# Mutating a minibinder against an SRPBCC domain-containing protein

The target is an SRPBCC domain-containing protein from Planococcaceae.

Target sequence: MSAKKTISRVEGLELIMERSFDAPKERVYSMFIEPDHIVRWWGPNGWETTVYKMEVKPGGVWHYCMRSPEGQEAWGKSIYREVDPPDRLVYVDAFSDEQGNEVTGMPVMLITLDFSSEGPGSKVISRTAFETQEELQKIIDMQAVEGMTETYDRLDNYLKEQQQS

Starting binder sequence: SEEIERIKEQILELFDRVEERMRERGASSAARQLFRFLKAFAAWLFASENPKVRSLRFIRRELYKLLREEFGEVDEEEEEAEEEEEREQ

Computed backbone of the complex, before any changes:
């Protein structure tokens, strides 16, 4: 299989995305929780991520910035709910400013990641839950599926880089 | 396409208008954060080979809304854009 596909669908108030990787689930899980890794792959193509805080525990904060080549900044802040390596990660995610204040008018999302083995590789199932259809539609209109697909492609490439080192 | 380029030009003009208003009058923290986010999102879309018209219209709609709610500006272009979007649903 030369290329993995990201599959997406909507079920009720949830956006569901699925992606397989050619690495064990333990390794893929570590890519989501270690700052030195997440800065290498998180974000759409061409953007660079920096981590301001990453306390990977229930109630802990993940606060980060994605910066475009032209210098535009998009900030995010997550509060972890469940941290169950190597199987599950749950957090509440929001668009934010550099001080960690939520951007008014943008959705707040409950994200559940489930990691499972798939032969010698793994599968990640992401469930993003919204309070309303309007919020879900807003995220779809922002091309979140396309942006996250780019992000998963970058993770796939990063995992391949690590195997070569 | 001509439609994609037209909407991109409208978005750039709206960014300039909002920046000017913010310099002249200041703005709430919430408005500044939304504006900064929309600029970042537009940067990503403008760099894309195949941006979706729906996504560009979303940015345009949010910018018109920001001008109306933060600065009290209501204009004919917003109404025309909304009518256009409704016809194409």

Each effect described here comes from a computed assessment of a predicted interface, so neither structures nor outcomes are measured.

## Design 1: A30K

A30K places lysine in the binder's second helix, where alanine only grazes target loop residue T104. The modelled interface is about as good as before, so the starting design remains the incumbent. K30 rests against T104, while binder F58 trades contact with target D141 for M106. The added reach seems to be worth little here.

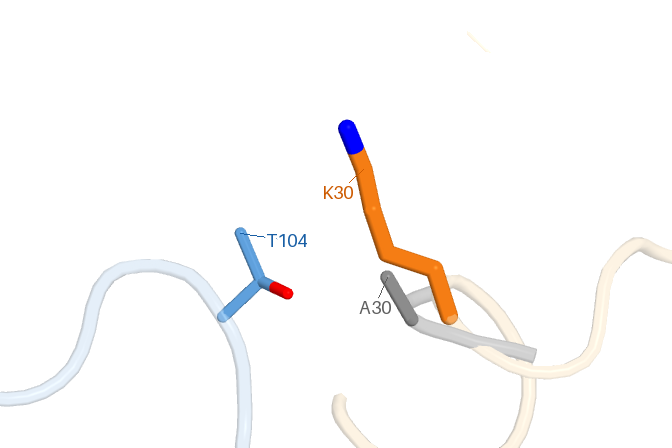
A30K beside target T104, with the old side chain in gray, the new one in orange and the target in blue. Throughout, dashed lines are the polar contacts of just the one model drawn; the text follows the consensus of the predictions, so the two can differ.

## Design 2: A30S

A30S adds a hydroxyl to the same alanine near target T104. The mutation is predicted to be tolerated, without displacing the incumbent. Serine stays at the fringe of T104, apparently finding no useful hydrogen-bond partner on the target.

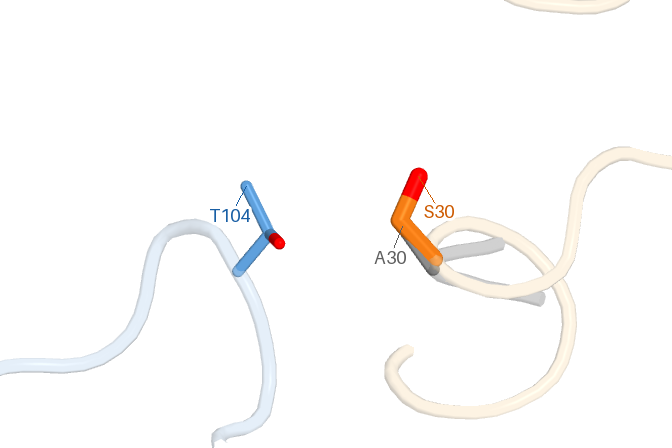
A30S beside target T104.

## Design 3: A30V+P51Y

Valine replaces binder A30 near target T104, and tyrosine replaces P51, a binder loop residue that skims target Q143. The pair underperforms in silico and is dropped. Neither new side chain engages further, while binder A40 loses its packing with target A74, and binder F58 with target K138. Valine's poor fit to helices or the loss of proline's rigidity could shift the binder, but the two effects cannot be separated.

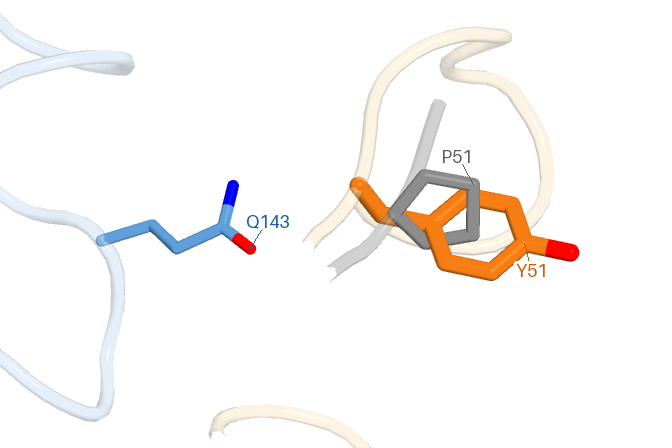
P51Y beside target Q143.

## Design 4: R54K+S55E

Both mutations fall in the binder's third helix. R54 forms a salt bridge with target D141, while S55 hydrogen-bonds to the D141 backbone and to target Q143, against which it also packs. The combination is predicted to be severely damaging and is discarded. The binder cannot be placed reliably, so its new contacts are unknown. Since lysine preserves the positive charge, a plausible explanation is that the larger, acidic glutamate fits badly beside D141, although this design does not isolate it.

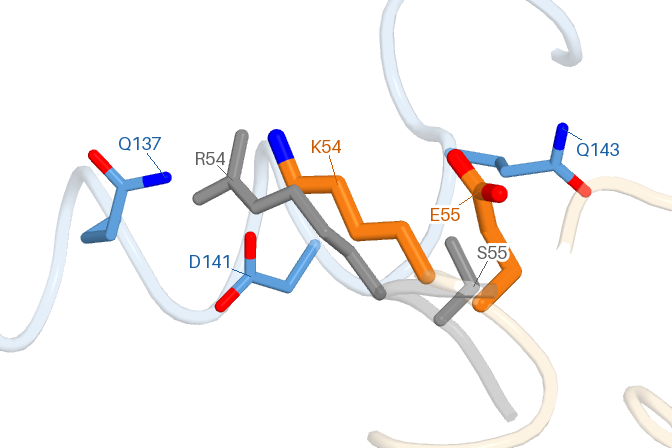
R54K+S55E with target Q137, D141 and Q143.

## Design 5: R54Q

R54Q substitutes a neutral amide for the binder arginine that pairs with target D141. This design scores roughly level with the incumbent, which stays. Q54 has only marginal contact with D141, suggesting that the salt bridge is dispensable, as ion pairs exposed to water often are.

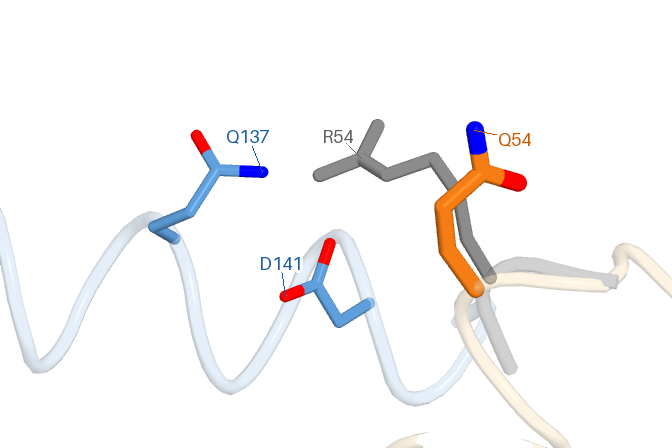
R54Q with target Q137 and D141.

## Design 6: Q33Y

Q33, in the binder's second helix, lies against target loop residues D97 and V103. Changing it to tyrosine is predicted to impair binding greatly, and the mutation is rejected. Y33 packs against D97 and hydrogen-bonds to it, but gives up V103. A rigid aromatic ring may suit this loop poorly even when its hydroxyl finds a partner.

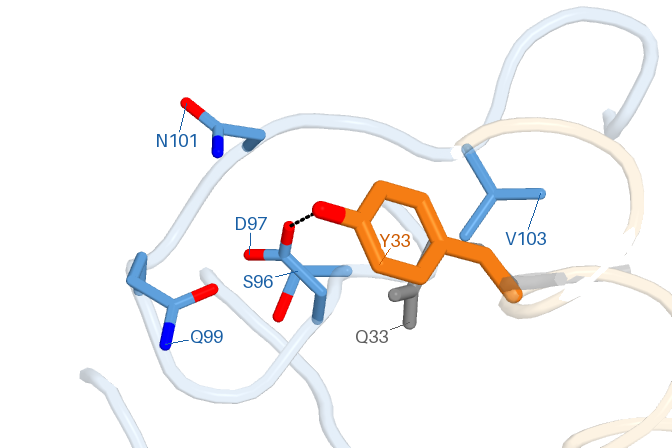
Q33Y with target S96, D97, Q99, N101 and V103.

## Design 7: Q33R

Q33R puts arginine in place of the same glutamine beside target D97 and V103. The modelled interface improves, and this design becomes the incumbent. R33 forms a salt bridge with target D97, packs against D97 and N101, and hydrogen-bonds to the E102 backbone. Binder F37 gains contact with target V103, and binder F58 exchanges target D141 for M106. Arginine's flexible stem and charged tip probably let it satisfy both an acid and a backbone carbonyl in this loop.

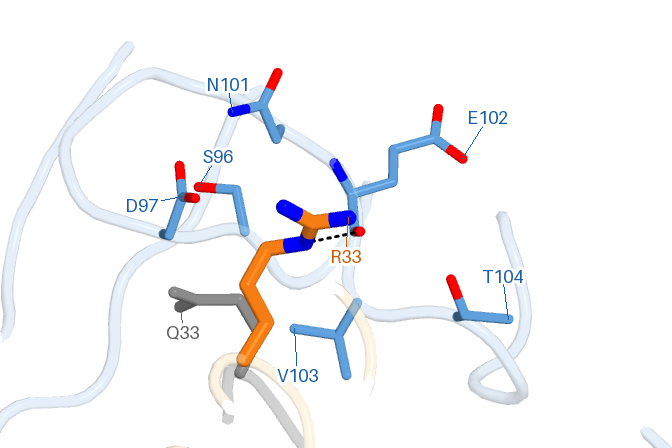
Q33R with target S96, D97 and N101 through T104.

## Design 8: R33W

R33W replaces the binder's new arginine, which engages target D97, N101 and E102, with tryptophan. The design scores far below the incumbent, so R33 is retained. W33 contacts target F95, D97, V103 and M106 and hydrogen-bonds to the S96 backbone, but the salt bridge is gone. Despite some added packing elsewhere, binder L34 and F37 lose target V103, and binder A40 loses target A74. As with tyrosine, a bulky ring seems a poor match, here perhaps pushing its neighbours off the target.

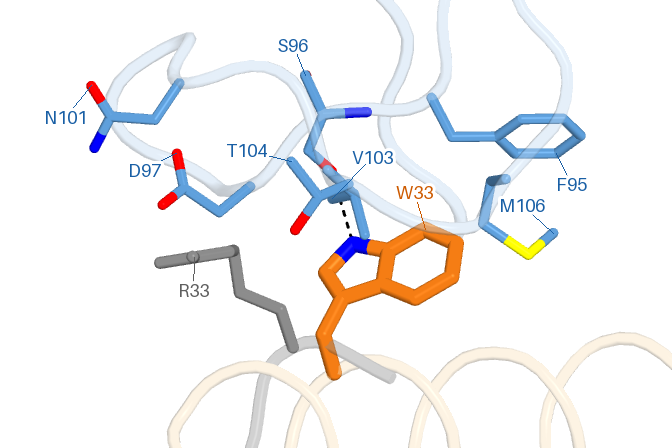
R33W among target residues including F95, S96, D97, V103 and M106.

## Design 9: A30K+R54L

Binder A30, at the edge of target T104, becomes lysine, and binder R54, paired with target D141, becomes leucine. Predicted binding is essentially unchanged, and neither mutation is kept. K30 again lies against T104, while L54 hardly reaches D141. This agrees with the single mutations, which suggest that neither contact matters much.

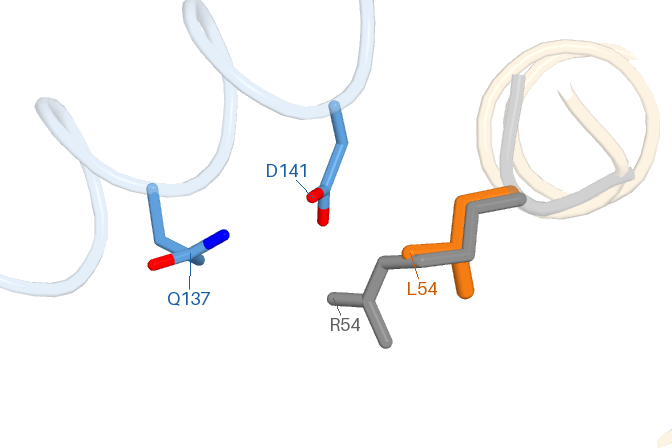
R54L with target Q137 and D141.

## Design 10: F41L+P51V

F41, in the binder's second helix, sits against target helix residue M142 and becomes leucine. Binder P51, in passing contact with target Q143, becomes valine. Together they are predicted to be advantageous, and both join Q33R in the new incumbent.

L41 keeps the M142 contact, and V51 remains peripheral. Elsewhere, the backbone of binder N50 gains a hydrogen bond to Q143, and target D141 gains packing from binder F58 and a salt bridge from binder R61. Binder K52 loses its salt bridge with target E146. A smaller hydrophobic side chain, a less constrained loop or both may help the binder settle, but neither mutation can be credited alone.

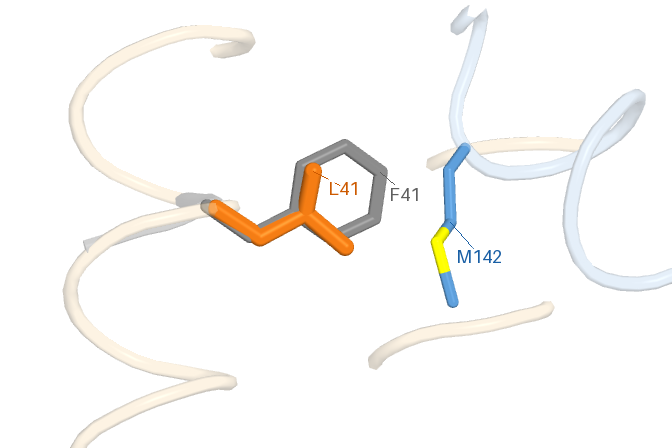
F41L beside target M142.

## Design 11: S55A+F58L

In the binder's third helix, S55A removes the hydroxyl that bonds to target Q143 and the D141 backbone, while F58L shrinks a side chain touching target M106, K138, D141 and M142. The design performs much like the incumbent in silico and is not adopted. A55 still meets Q143, and L58 retains K138 and M142. Salt bridges form from binder K52 and E62 to target E146 and K138, respectively, while binder R61 loses its bridge to D141. Either the gains offset the losses or the lost contacts contribute little.

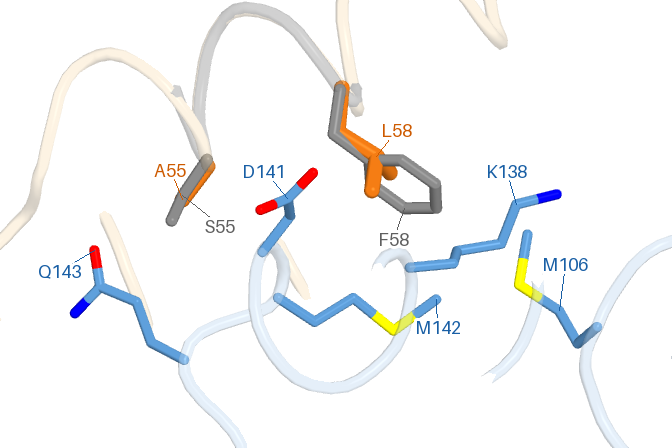
S55A+F58L with target M106, K138, D141, M142 and Q143.

## Design 12: L45V

L45V shortens a side chain in the binder's second helix that leans on target Q143. The predicted effect is neutral, leaving the incumbent in place. V45 still reaches Q143. Binder W44 adds hydrogen bonds to the backbone of target M142 and Q143 and packs against E150, while binder N50 loses its bond to Q143. This region appears able to rearrange at little cost.

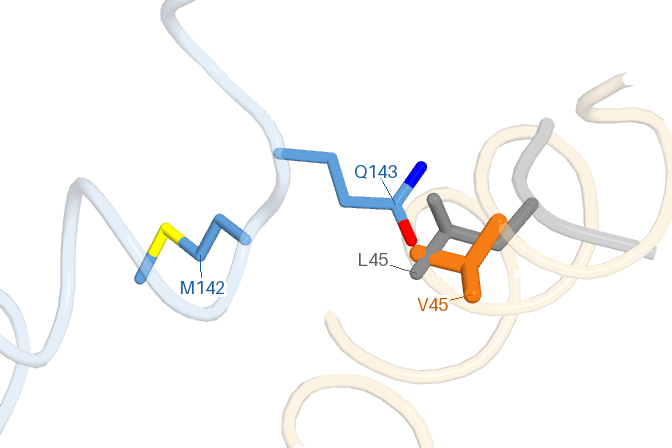
L45V with target M142 and Q143.

## Design 13: W44Y

W44Y changes the large ring in the binder's second helix that spans target P44, W47, Q143, E146 and G147. The mutation is predicted to be tolerated but offers no advantage, so tryptophan stays. Y44 keeps the packing with P44, W47 and Q143 and hydrogen-bonds to the backbone of Q143 and G147. Binder K52 regains its salt bridge with E146, while binder R61 loses its bridge with target D141. Tyrosine's polar contacts may make up for its smaller surface.

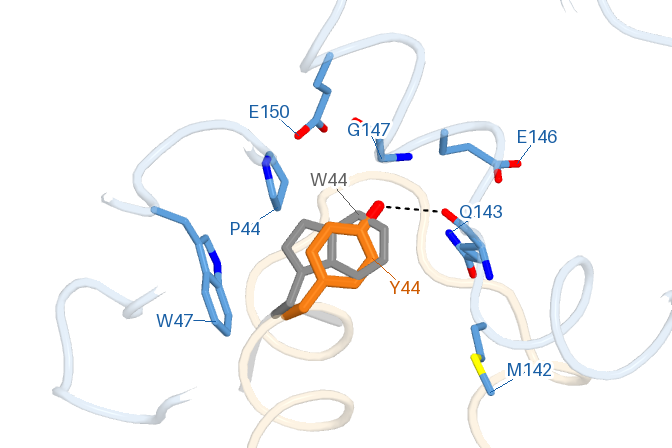
W44Y among target residues including P44, W47, Q143, E146 and G147.

## Design 14: A30D+N50D

Aspartate replaces both binder A30, which brushes target T104, and binder loop residue N50, whose backbone bonds to target Q143. The modelled interface neither improves nor deteriorates appreciably, and the incumbent holds. D30 hydrogen-bonds to T104, D50 preserves the backbone bond, and binder K52 pairs with target E146. Once more, an added contact with T104 seems to bring little.

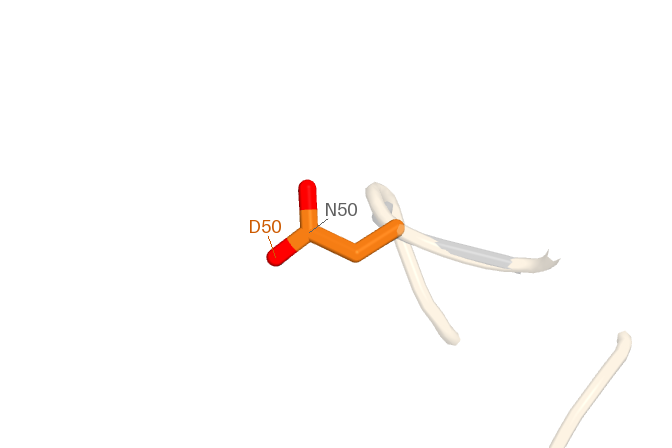
N50D, with no target residue near enough to be drawn.

## Design 15: S48L

S48L introduces leucine at a binder loop position with no consistent target contact. The design scores about the same as the incumbent and is set aside. L48 now rests on target Q143 and binder K52 pairs with target E146, but binder N50 loses its backbone bond to Q143. One contact with this glutamine may simply substitute for another.

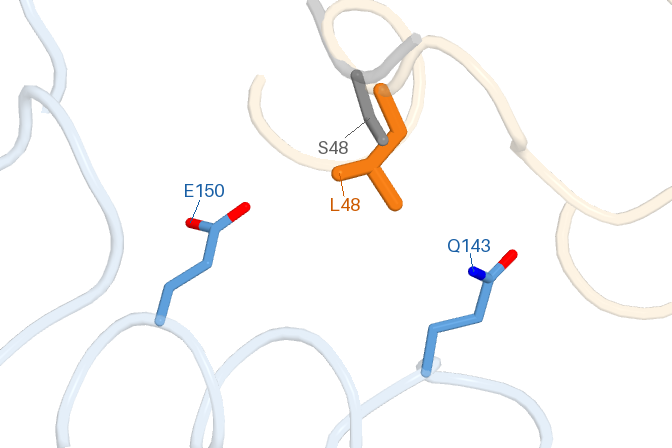
S48L with target Q143 and E150.

## Design 16: K39D+N50D

K39D reverses a charge in the binder's second helix that scarcely reaches target strand residue Q72, while N50D alters the binder loop residue whose backbone bonds to target Q143. Little change in binding is predicted, and the incumbent is kept. D39 remains marginal to Q72, and D50 now only grazes Q143. Neither the charge at binder position 39 nor that hydrogen bond appears essential.

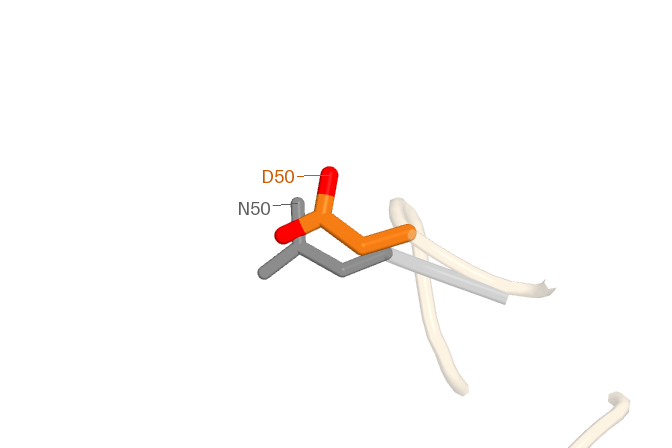
N50D, with no target residue close enough to appear.

## The resulting binder

The best design is design 10, which carries Q33R+F41L+P51V. It far outperforms the starting binder in silico, and its interface is predicted with confidence.

Final binder sequence: SEEIERIKEQILELFDRVEERMRERGASSAARRLFRFLKALAAWLFASENVKVRSLRFIRRELYKLLREEFGEVDEEEEEAEEEEEREQ

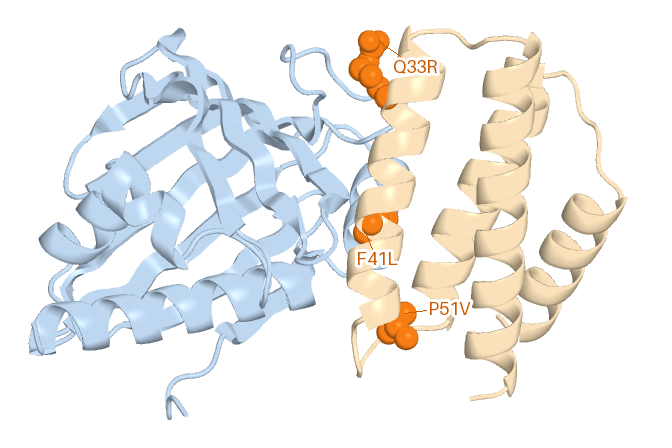
The whole final complex, with the target in pale blue, the binder in pale orange and the side chains of Q33R+F41L+P51V as orange spheres.

## What this target wants from a binder

The clearest predicted preference is for arginine at binder position 33, where a flexible, positive side chain can reach target D97 and the E102 backbone. Binder R36 pairs with target E98 in the same acidic loop.

The modelled hydrophobic contacts come chiefly from binder L34, F37, L41 and F58, which together cover target F95, V103, M106 and M142, although positions 34 and 37 are untested. The predictions favor leucine at 41 in combination with valine at 51. At binder position 44, either tryptophan or tyrosine serves against target P44 and W47.

Beside target D141 and Q143, the predictions favor keeping binder position 55 small: serine works, as does alanine alongside F58L. There is more freedom at binder positions 30, 39, 45, 48, 50 and 54, where several mutations add or remove contacts with little effect.

The changes to avoid, on these predictions, are tyrosine or tryptophan at position 33, the R54K+S55E pair and, less severely, A30V+P51Y. A new contact is best judged together with what its neighbours gain or lose.